# Reading an interface: a minibinder against an ABC transporter substrate-binding protein

The target, from Noviherbaspirillum pedocola: MTVHLIVYFTLARAGAQAIRKVYDMGWRPQQQYMTYVAAFIKSTFEPAGLDKSTGVMSLAYVKDTAQSTWDKDAETIEFKEFMKKYVPNEDVTSGIAVGGYLSAQAIEYVLRQAGDNLTRENVLRQATSLKNVRFKMMLPGLTLNNSSTNYSPYSKFQLLRFNGKEMEQIGEIMSGK

The 63-residue starting binder: SLEEEMEKFIKEGKSDAYYVSLAYTLKVLKELKINMSFDDVKALVIYIMYILFPYYEKIMEKS

Predicted starting complex, target first:
């Protein structure tokens, strides 16, 4: 038995082209992984072909809205209401949209920590010294921690697999410790 | 005004993390009563996204 692993480190368009090429060549790897920033249904799997994308996995570090797990979650409902009010034409099933929502919460935190000192130096210092900070839509139990020498702020992940219609949760949230 | 820029972004309906983050940030700046130029707001949004999304940093460095 031969085990094939493919890992896609692309943005959505190149990722869609890669998925399609693998399928059209007749290659059927046992495992396919795509970086989370490209592993989205409308931007990647639909252009690639939903059937050709089935089985593609990714590691989410946010509450992914392309899966039903979080549909009744208060933070997820609040996120969708924000998107409807302020960005109504945006795909709410996109993890990129959740990423934008997270980054704005980080900006709010940084501005509050900076207080009256909004110099570039102080804003930069606050942005690179996050300790045990949590924002809405982060996975339960995940905190952000960074420094000028630590560029891996995420320690927990959820394995997802595309089943042809939605991102299916595989197992429990994993620790990267 | 920031309110006018926010309404413009909503009407544009563009789809990406930048616009989602910018819309939220403009809302925050209004609530905190912080005076910041729109160009500075855009720069701050891009910078924070760069810090929080290391994968984007790798891809952007290669482009």
């Amino acid at each position: 038995m031969t085990v094939h692993l493919i890992v896609y480190f692309t943005l959505a368009r190149a990722g869609a082209q890669a998925i399609r090429k693998v399928y059209d060549m007749g290659w059927r790897p046992q495992q396919q992984y795509m970086t989370y920033v490209a592993a989205f249904i409308k931007s990647t799997f639909e252009p690639a072909g939903l059937d050709k994308s089935t089985g593609v996995m990714s590691l989410a570090y946010v509450k992914d809205t392309a899966q039903s797990t979080w549909d009744k979650d208060a933070e997820t409902i609040e996120f969708k209401e924000f998107m409807k009010k302020y960005v109504p034409n945006e795909d709410v099933t996109s993890g990129i949209a959740v990423g934008g929502y997270l980054s704005a919460q980080a900006i709010e935190y940084v501005l509050r920590q900076a207080g009256d000192n909004l110099t570039r130096e102080n804003v930069l210092r606050q942005a690179t010294s996050l300790k045990n900070v949590r924002f809405k839509m982060m996975l339960p139990g995940l905190t952000l921690n960074n420094s000028s020498t630590n560029y891996s702020p995420y320690s927990k992940f959820q394995l997802l697999r595309f089943n042809g219609k939605e991102m299916e949760q595989i197992g429990e949230i994993m620790s990267g410790k | 005004s920031l309110e006018e820029e926010m309404e413009k972004f909503i009407k544009e309906g563009k789809s990406d993390a930048y616009y989602v983050s910018l819309a939220y940030t403009l809302k925050v700046l209004k609530e905190l009563k912080i005076n910041m130029s729109f160009d500075d707001v855009k720069a701050l949004v891009i910078y924070i996204m760069y810090i929080l999304f290391p994968y984007y940093e790798k891809i952007m460095e290669k482009s």

The site is largely helical. Binder helix 1 meets the target's Tyr86, helix 2 crosses its Gly100, Tyr101 and Ala104, and helix 3 covers its Ile107 and Leu111. Every structure and effect here comes from comparing computed models, not from measurement.

Each mutant carries two swaps in the binder and is judged against the working design, the best so far.

## Mutant 1

Problem: Ala17 touches target Ile96, and Leu52 touches target Ala106 and Leu130. Are A17P and L52F neutral for binding?

Solution: No, they are predicted to help, and both are kept. Pro17 stays on Ile96, while Phe52 adds target Pro153. The larger ring probably fills this nonpolar patch better.

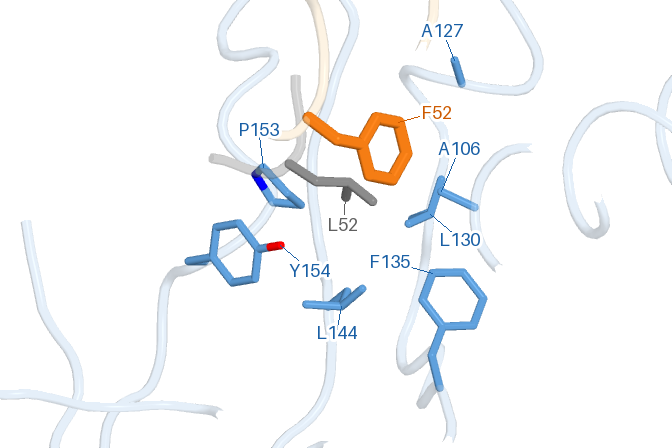
L52F near target Ala106, Leu130 and Pro153, with the old side chain gray, the new orange and target residues blue. The close-ups each come from a single predicted structure, whose polar contacts are dashed; the text goes by what most predictions agree on, which may be fewer bonds.

## Mutant 2

Problem: Leu32 rests against target Arg112, and Phe52 occupies its patch. What is expected of L32N with F52L?

Solution: Binding is likely much impaired, and no reliable complex emerges. Leu52 served in the starting binder, so suspicion falls on short, polar Asn32.

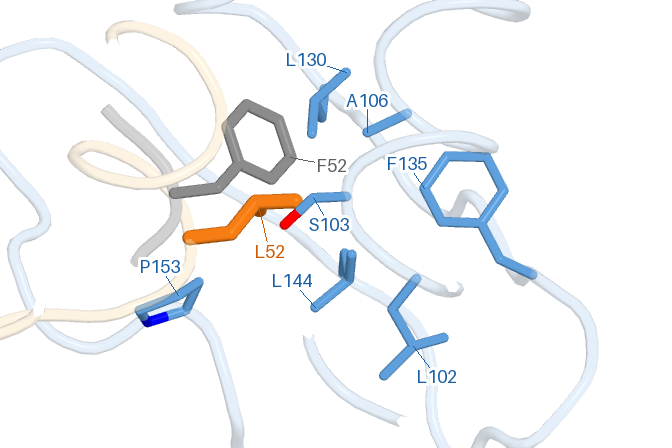
F52L near target Ala106, Leu130 and Pro153.

## Mutant 3

Problem: Phe9 has no steady partner, and Ile10 grazes target Tyr86. Do F9I and I10T disrupt association?

Solution: No, they are predicted to promote it, and both join the working design. Ile9 only brushes Tyr86, but Thr10 lies against target Tyr86 and Pro88 and hydrogen-bonds to the Tyr86 backbone. Its hydroxyl plausibly anchors helix 1.

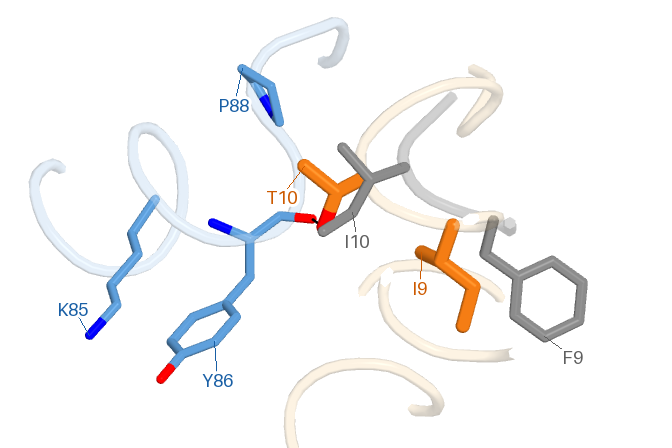
I10T and F9I near target Tyr86 and Pro88.

## Mutant 4

Problem: Val20 nestles among target Met83, Ala97, Gly100 and Tyr101, and Val45 touches target Ile107. Are V20I and V45T neutral?

Solution: No, they are predicted to be very harmful. Ile20 trades Tyr101 for target Glu90, suggesting a cramped pocket. Thr45 keeps Ile107 but puts a hydroxyl beside that greasy side chain.

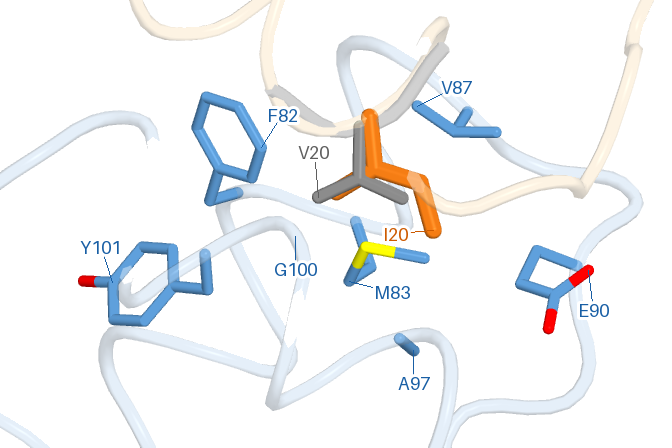
V20I among target Met83, Glu90, Gly100 and Tyr101.

## Mutant 5

Problem: Lys11 makes a backbone hydrogen bond with target Asn89. Tyr24 touches target Phe82, Tyr101, Ala104 and Gln105 and hydrogen-bonds to target Glu108. How should K11F with Y24N fare?

Solution: Probably far worse, as the model finds no convincing placement. Asparagine seems too small and polar to replace so well connected a ring.

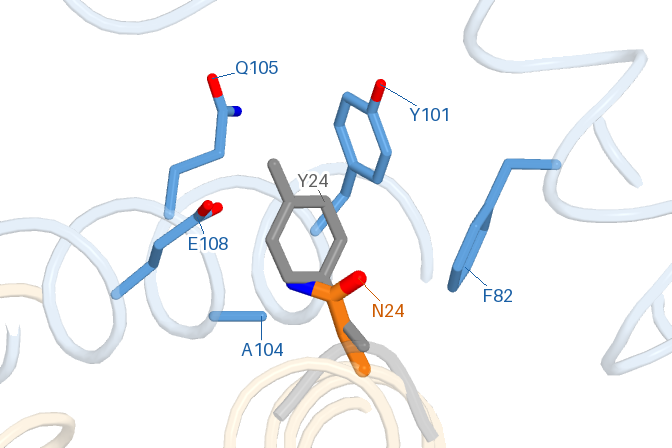
Y24N near target Phe82, Tyr101 and Glu108.

## Mutant 6

Problem: Leu32 meets target Arg112, and Val45 meets target Ile107. Do L32Q and V45N disrupt association?

Solution: Yes, it is predicted to weaken. Gln32 hardly reaches Arg112, while Asn45 remains on Ile107. Both swaps put amides where nonpolar packing seems preferred.

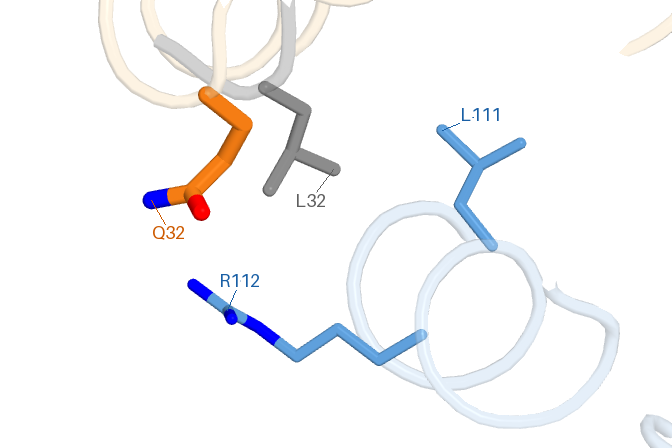
L32Q near target Leu111 and Arg112.

## Mutant 7

Problem: Met6 touches target Tyr86, and Pro17 touches target Ile96. Are M6L and P17S neutral?

Solution: Yes, in the prediction, and neither is kept. Both new residues retain these partners. Proline looks dispensable, which hints that Phe52 drove the first mutant's gain.

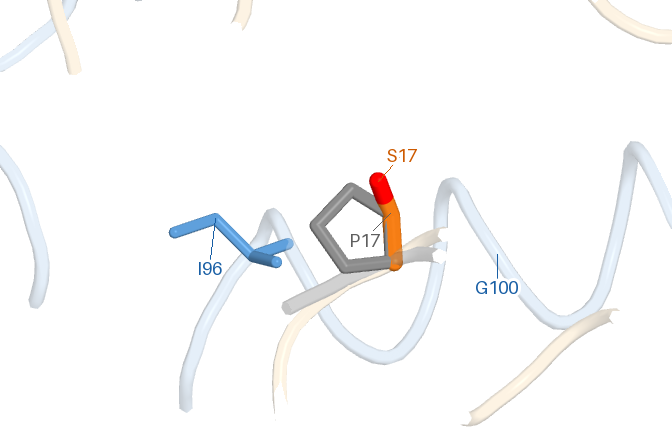
P17S near target Ile96 and Gly100.

## Mutant 8

Problem: Thr10 bonds to the backbone of target Tyr86, and Phe53 covers target Gly99 and Ser103. What is expected of T10W with F53T?

Solution: Binding is likely impaired. Trp10 touches Tyr86 without the hydrogen bond, and Thr53 only skims target Ser103 and Tyr154. Either loss could be responsible.

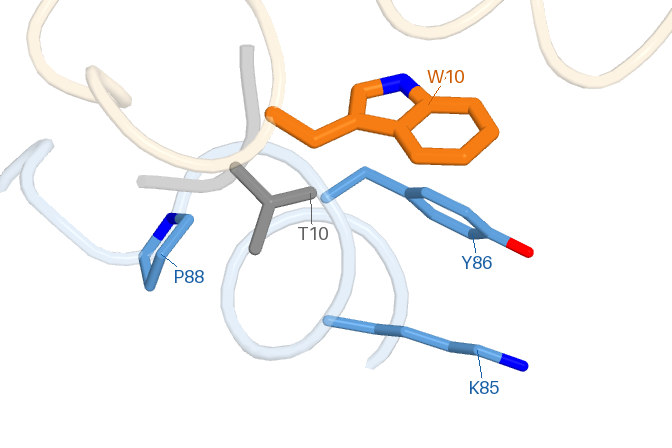
T10W near target Tyr86 and Pro88.

## Mutant 9

Problem: Lys11 bonds to target Asn89, and Ala23 lies just within reach of target Phe82, Tyr86 and Val87. Do K11R and A23E disrupt association?

Solution: Yes, severely, in the model. Arg11 finds no steady partner, Glu23 presses on Val87, and binder Met6 and Thr10 lose Tyr86. A carboxylate probably fits this nonpolar corner badly.

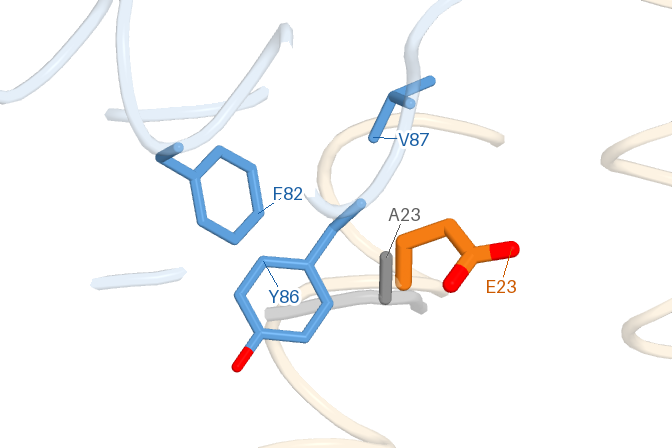
A23E near target Phe82, Tyr86 and Val87.

## Mutant 10

Problem: Met6 leans on target Tyr86, and Leu32 on target Arg112. Are M6Q and L32M neutral?

Solution: Yes, predicted binding holds level, so the working design stands. Gln6 keeps Tyr86, and Met32 touches Arg112 and target Leu111. Methionine presumably preserves the nonpolar packing that the amides at 32 could not.

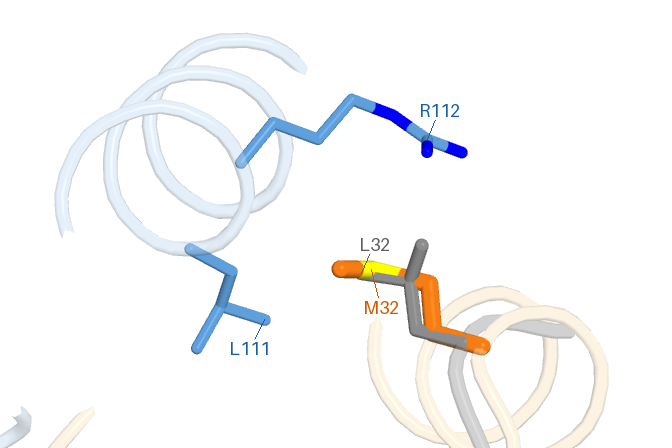
L32M near target Leu111 and Arg112.

## Mutant 11

Problem: Ser21 hydrogen-bonds to the backbone of target Gly100, and Ala23 grazes target Val87 and its neighbors. How should S21M with A23E fare?

Solution: Likely far worse, with no trustworthy arrangement of the pair. Glu23 is again suspect, and methionine may crowd the close approach to Gly100.

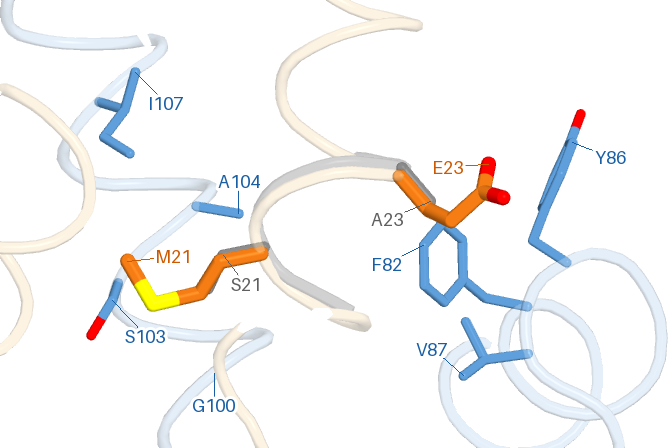
S21M and A23E near target Val87, Gly100 and Ala104.

## Mutant 12

Problem: Ile9 brushes target Tyr86, and Tyr24 spans from target Phe82 to Glu108. Do I9L and Y24L disrupt association?

Solution: Yes, the predicted loss is large. Leu9 makes no lasting contact. Leu24 keeps Phe82 and adds target Val87 but loses Gln105 and Glu108, so being hydrophobic appears insufficient.

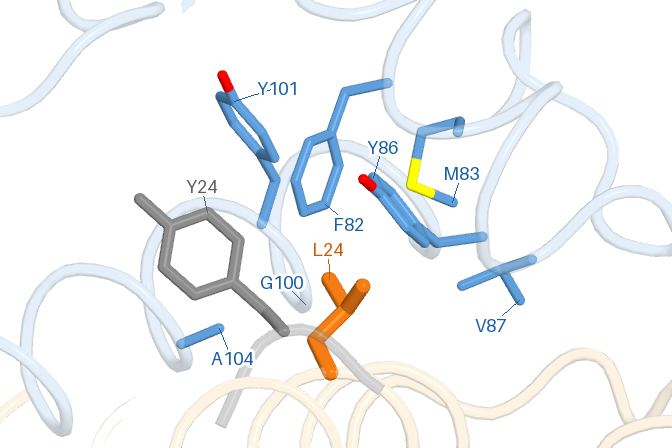
Y24L near target Phe82, Val87 and Tyr101.

## Mutant 13

Problem: Val20 sits against target Gly100 and Tyr101, while Glu31 has no steady partner. Are V20L and E31R neutral?

Solution: No, they are predicted to be strongly detrimental. Leu20 loses both those contacts, again suggesting crowding. Arg31 forms a salt bridge with target Glu108 but also approaches the like charge of target Arg112.

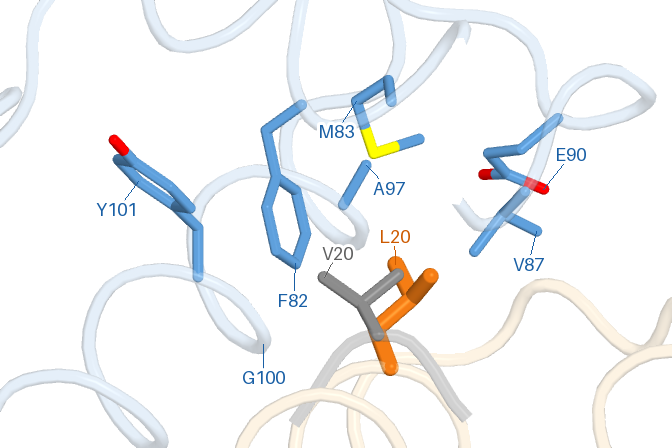
V20L among target Met83, Val87, Gly100 and Tyr101.

## Mutant 14

Problem: Lys11 and Asp16 make backbone hydrogen bonds with target Asn89 and Glu90, respectively. What is expected of K11T with D16G?

Solution: Binding is likely improved, and both swaps are carried forward. Thr11 gives up its bond, while Gly16 retains the one to Glu90. The contacts do not explain the gain, though removing a negative charge near Glu90 may help.

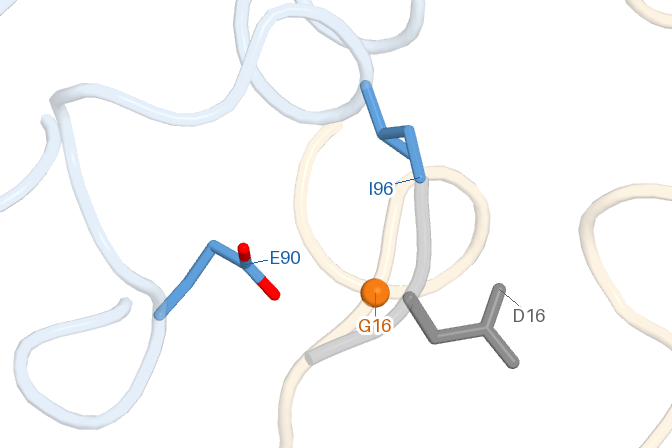
D16G near target Glu90 and Ile96.

## Mutant 15

Problem: Ser21 bonds to the backbone of target Gly100, and Glu61 has no steady contact. Do S21A and E61K disrupt association?

Solution: No, it is predicted to be unaffected, and neither swap stays. Ala21 rests on Gly100, and Lys61 remains unengaged. Small size seems to matter more at 21 than the hydroxyl.

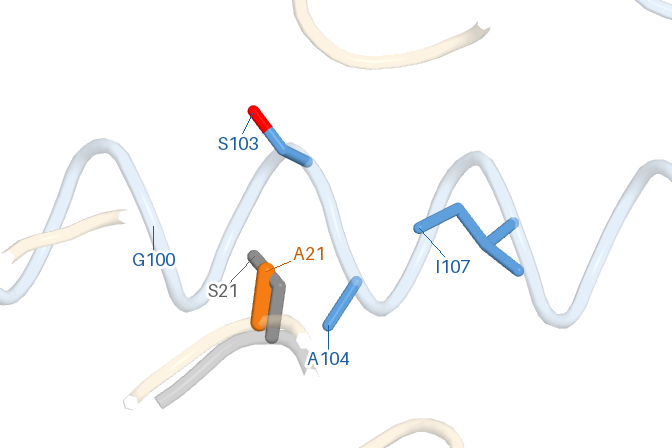
S21A near target Gly100 and Ala104.

## Mutant 16

Problem: Tyr24 reaches from target Phe82 to Gln105 and Glu108, while Ala43 lacks a steady partner. Are Y24I and A43Y neutral?

Solution: No, modelled binding falls sharply. Tyr43 hydrogen-bonds to target Arg120, but Ile24 loses Gln105 and Glu108. As with leucine, the shorter reach probably costs dearly.

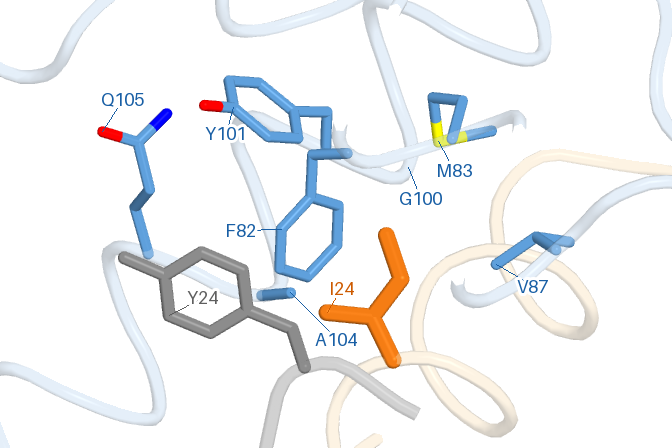
Y24I near target Phe82, Tyr101 and Gln105.

## Mutant 17

Problem: Ile48 touches target Ala106 and Ile107, and Phe53 now touches target Ile96 and Gly99. How should I48V with F53Y fare?

Solution: Likely about the same, leaving the working design unchanged. Val48 keeps both partners. Tyr53 shifts to target Ser103 and Tyr154, hydrogen-bonding to the latter, perhaps an even trade.

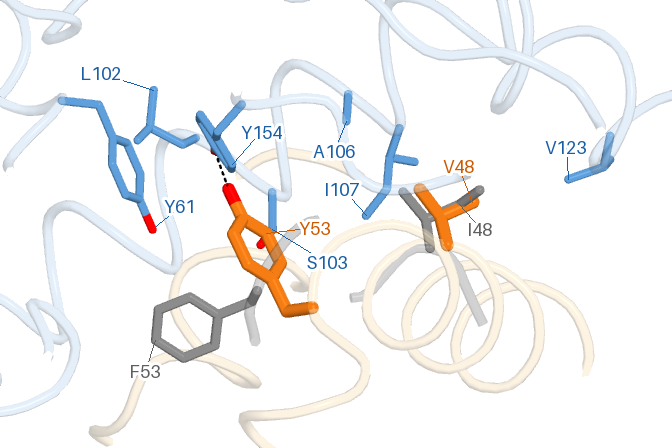
I48V and F53Y near target Ser103, Ile107 and Tyr154.

## Mutant 18

Problem: Gly16 bonds through its backbone to target Glu90, and Val45 touches target Ile107. Do G16Y and V45L disrupt association?

Solution: Yes, greatly, according to the prediction. Both contacts survive, but binder Ser15 loses Glu90 and binder Leu44 loses Ile107. Added bulk at either position may displace its neighbor.

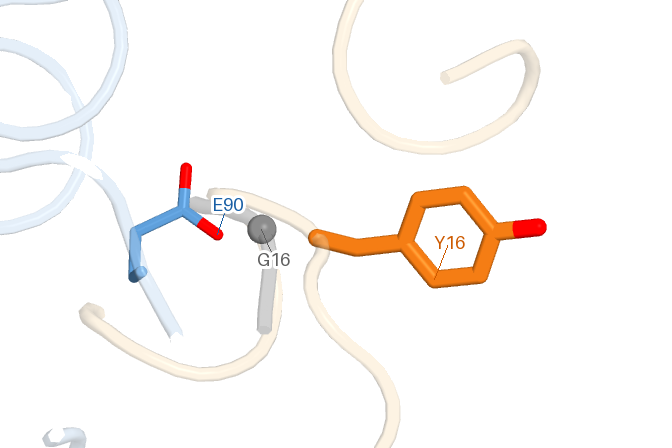
G16Y near target Glu90.

## What the target wants

The best design is mutant 14, predicted to bind far better than the start. It carries F9I, I10T, K11T, D16G, A17P and L52F.

Its sequence: SLEEEMEKITTEGKSGPYYVSLAYTLKVLKELKINMSFDDVKALVIYIMYIFFPYYEKIMEKS

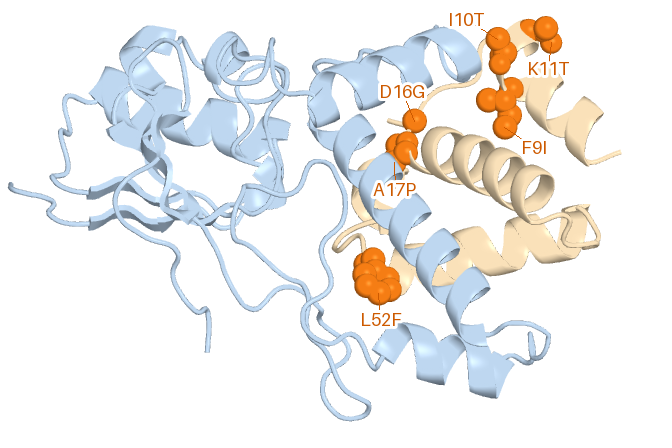
The final complex, with the target pale blue, the binder pale orange and side chains that differ from the start as orange spheres.

Because swaps came in pairs, each preference is an inference. On binder helix 2, the predictions favor Tyr24, whose ring covers target Phe82 and Tyr101 and whose hydroxyl reaches Glu108. They also favor valine at 20, small residues at 21 and 23, and leucine or methionine at 32.

On helix 3, they favor compact, nonpolar Val45 and isoleucine or valine at 48 against target Ile107, then Phe52 by target Leu130 and Pro153, followed by an aromatic at 53. Nearer the N-terminus, they favor Thr10 bonding to the target's Tyr86 backbone and Gly16 beside its Glu90. Binder positions 6 and 17 look tolerant.

The models argue against replacing Tyr24, enlarging 20 or 21, charging 23, and placing polar residues at 32 or 45. A new salt bridge or hydrogen bond at the rim is not predicted to make up for disturbing this core.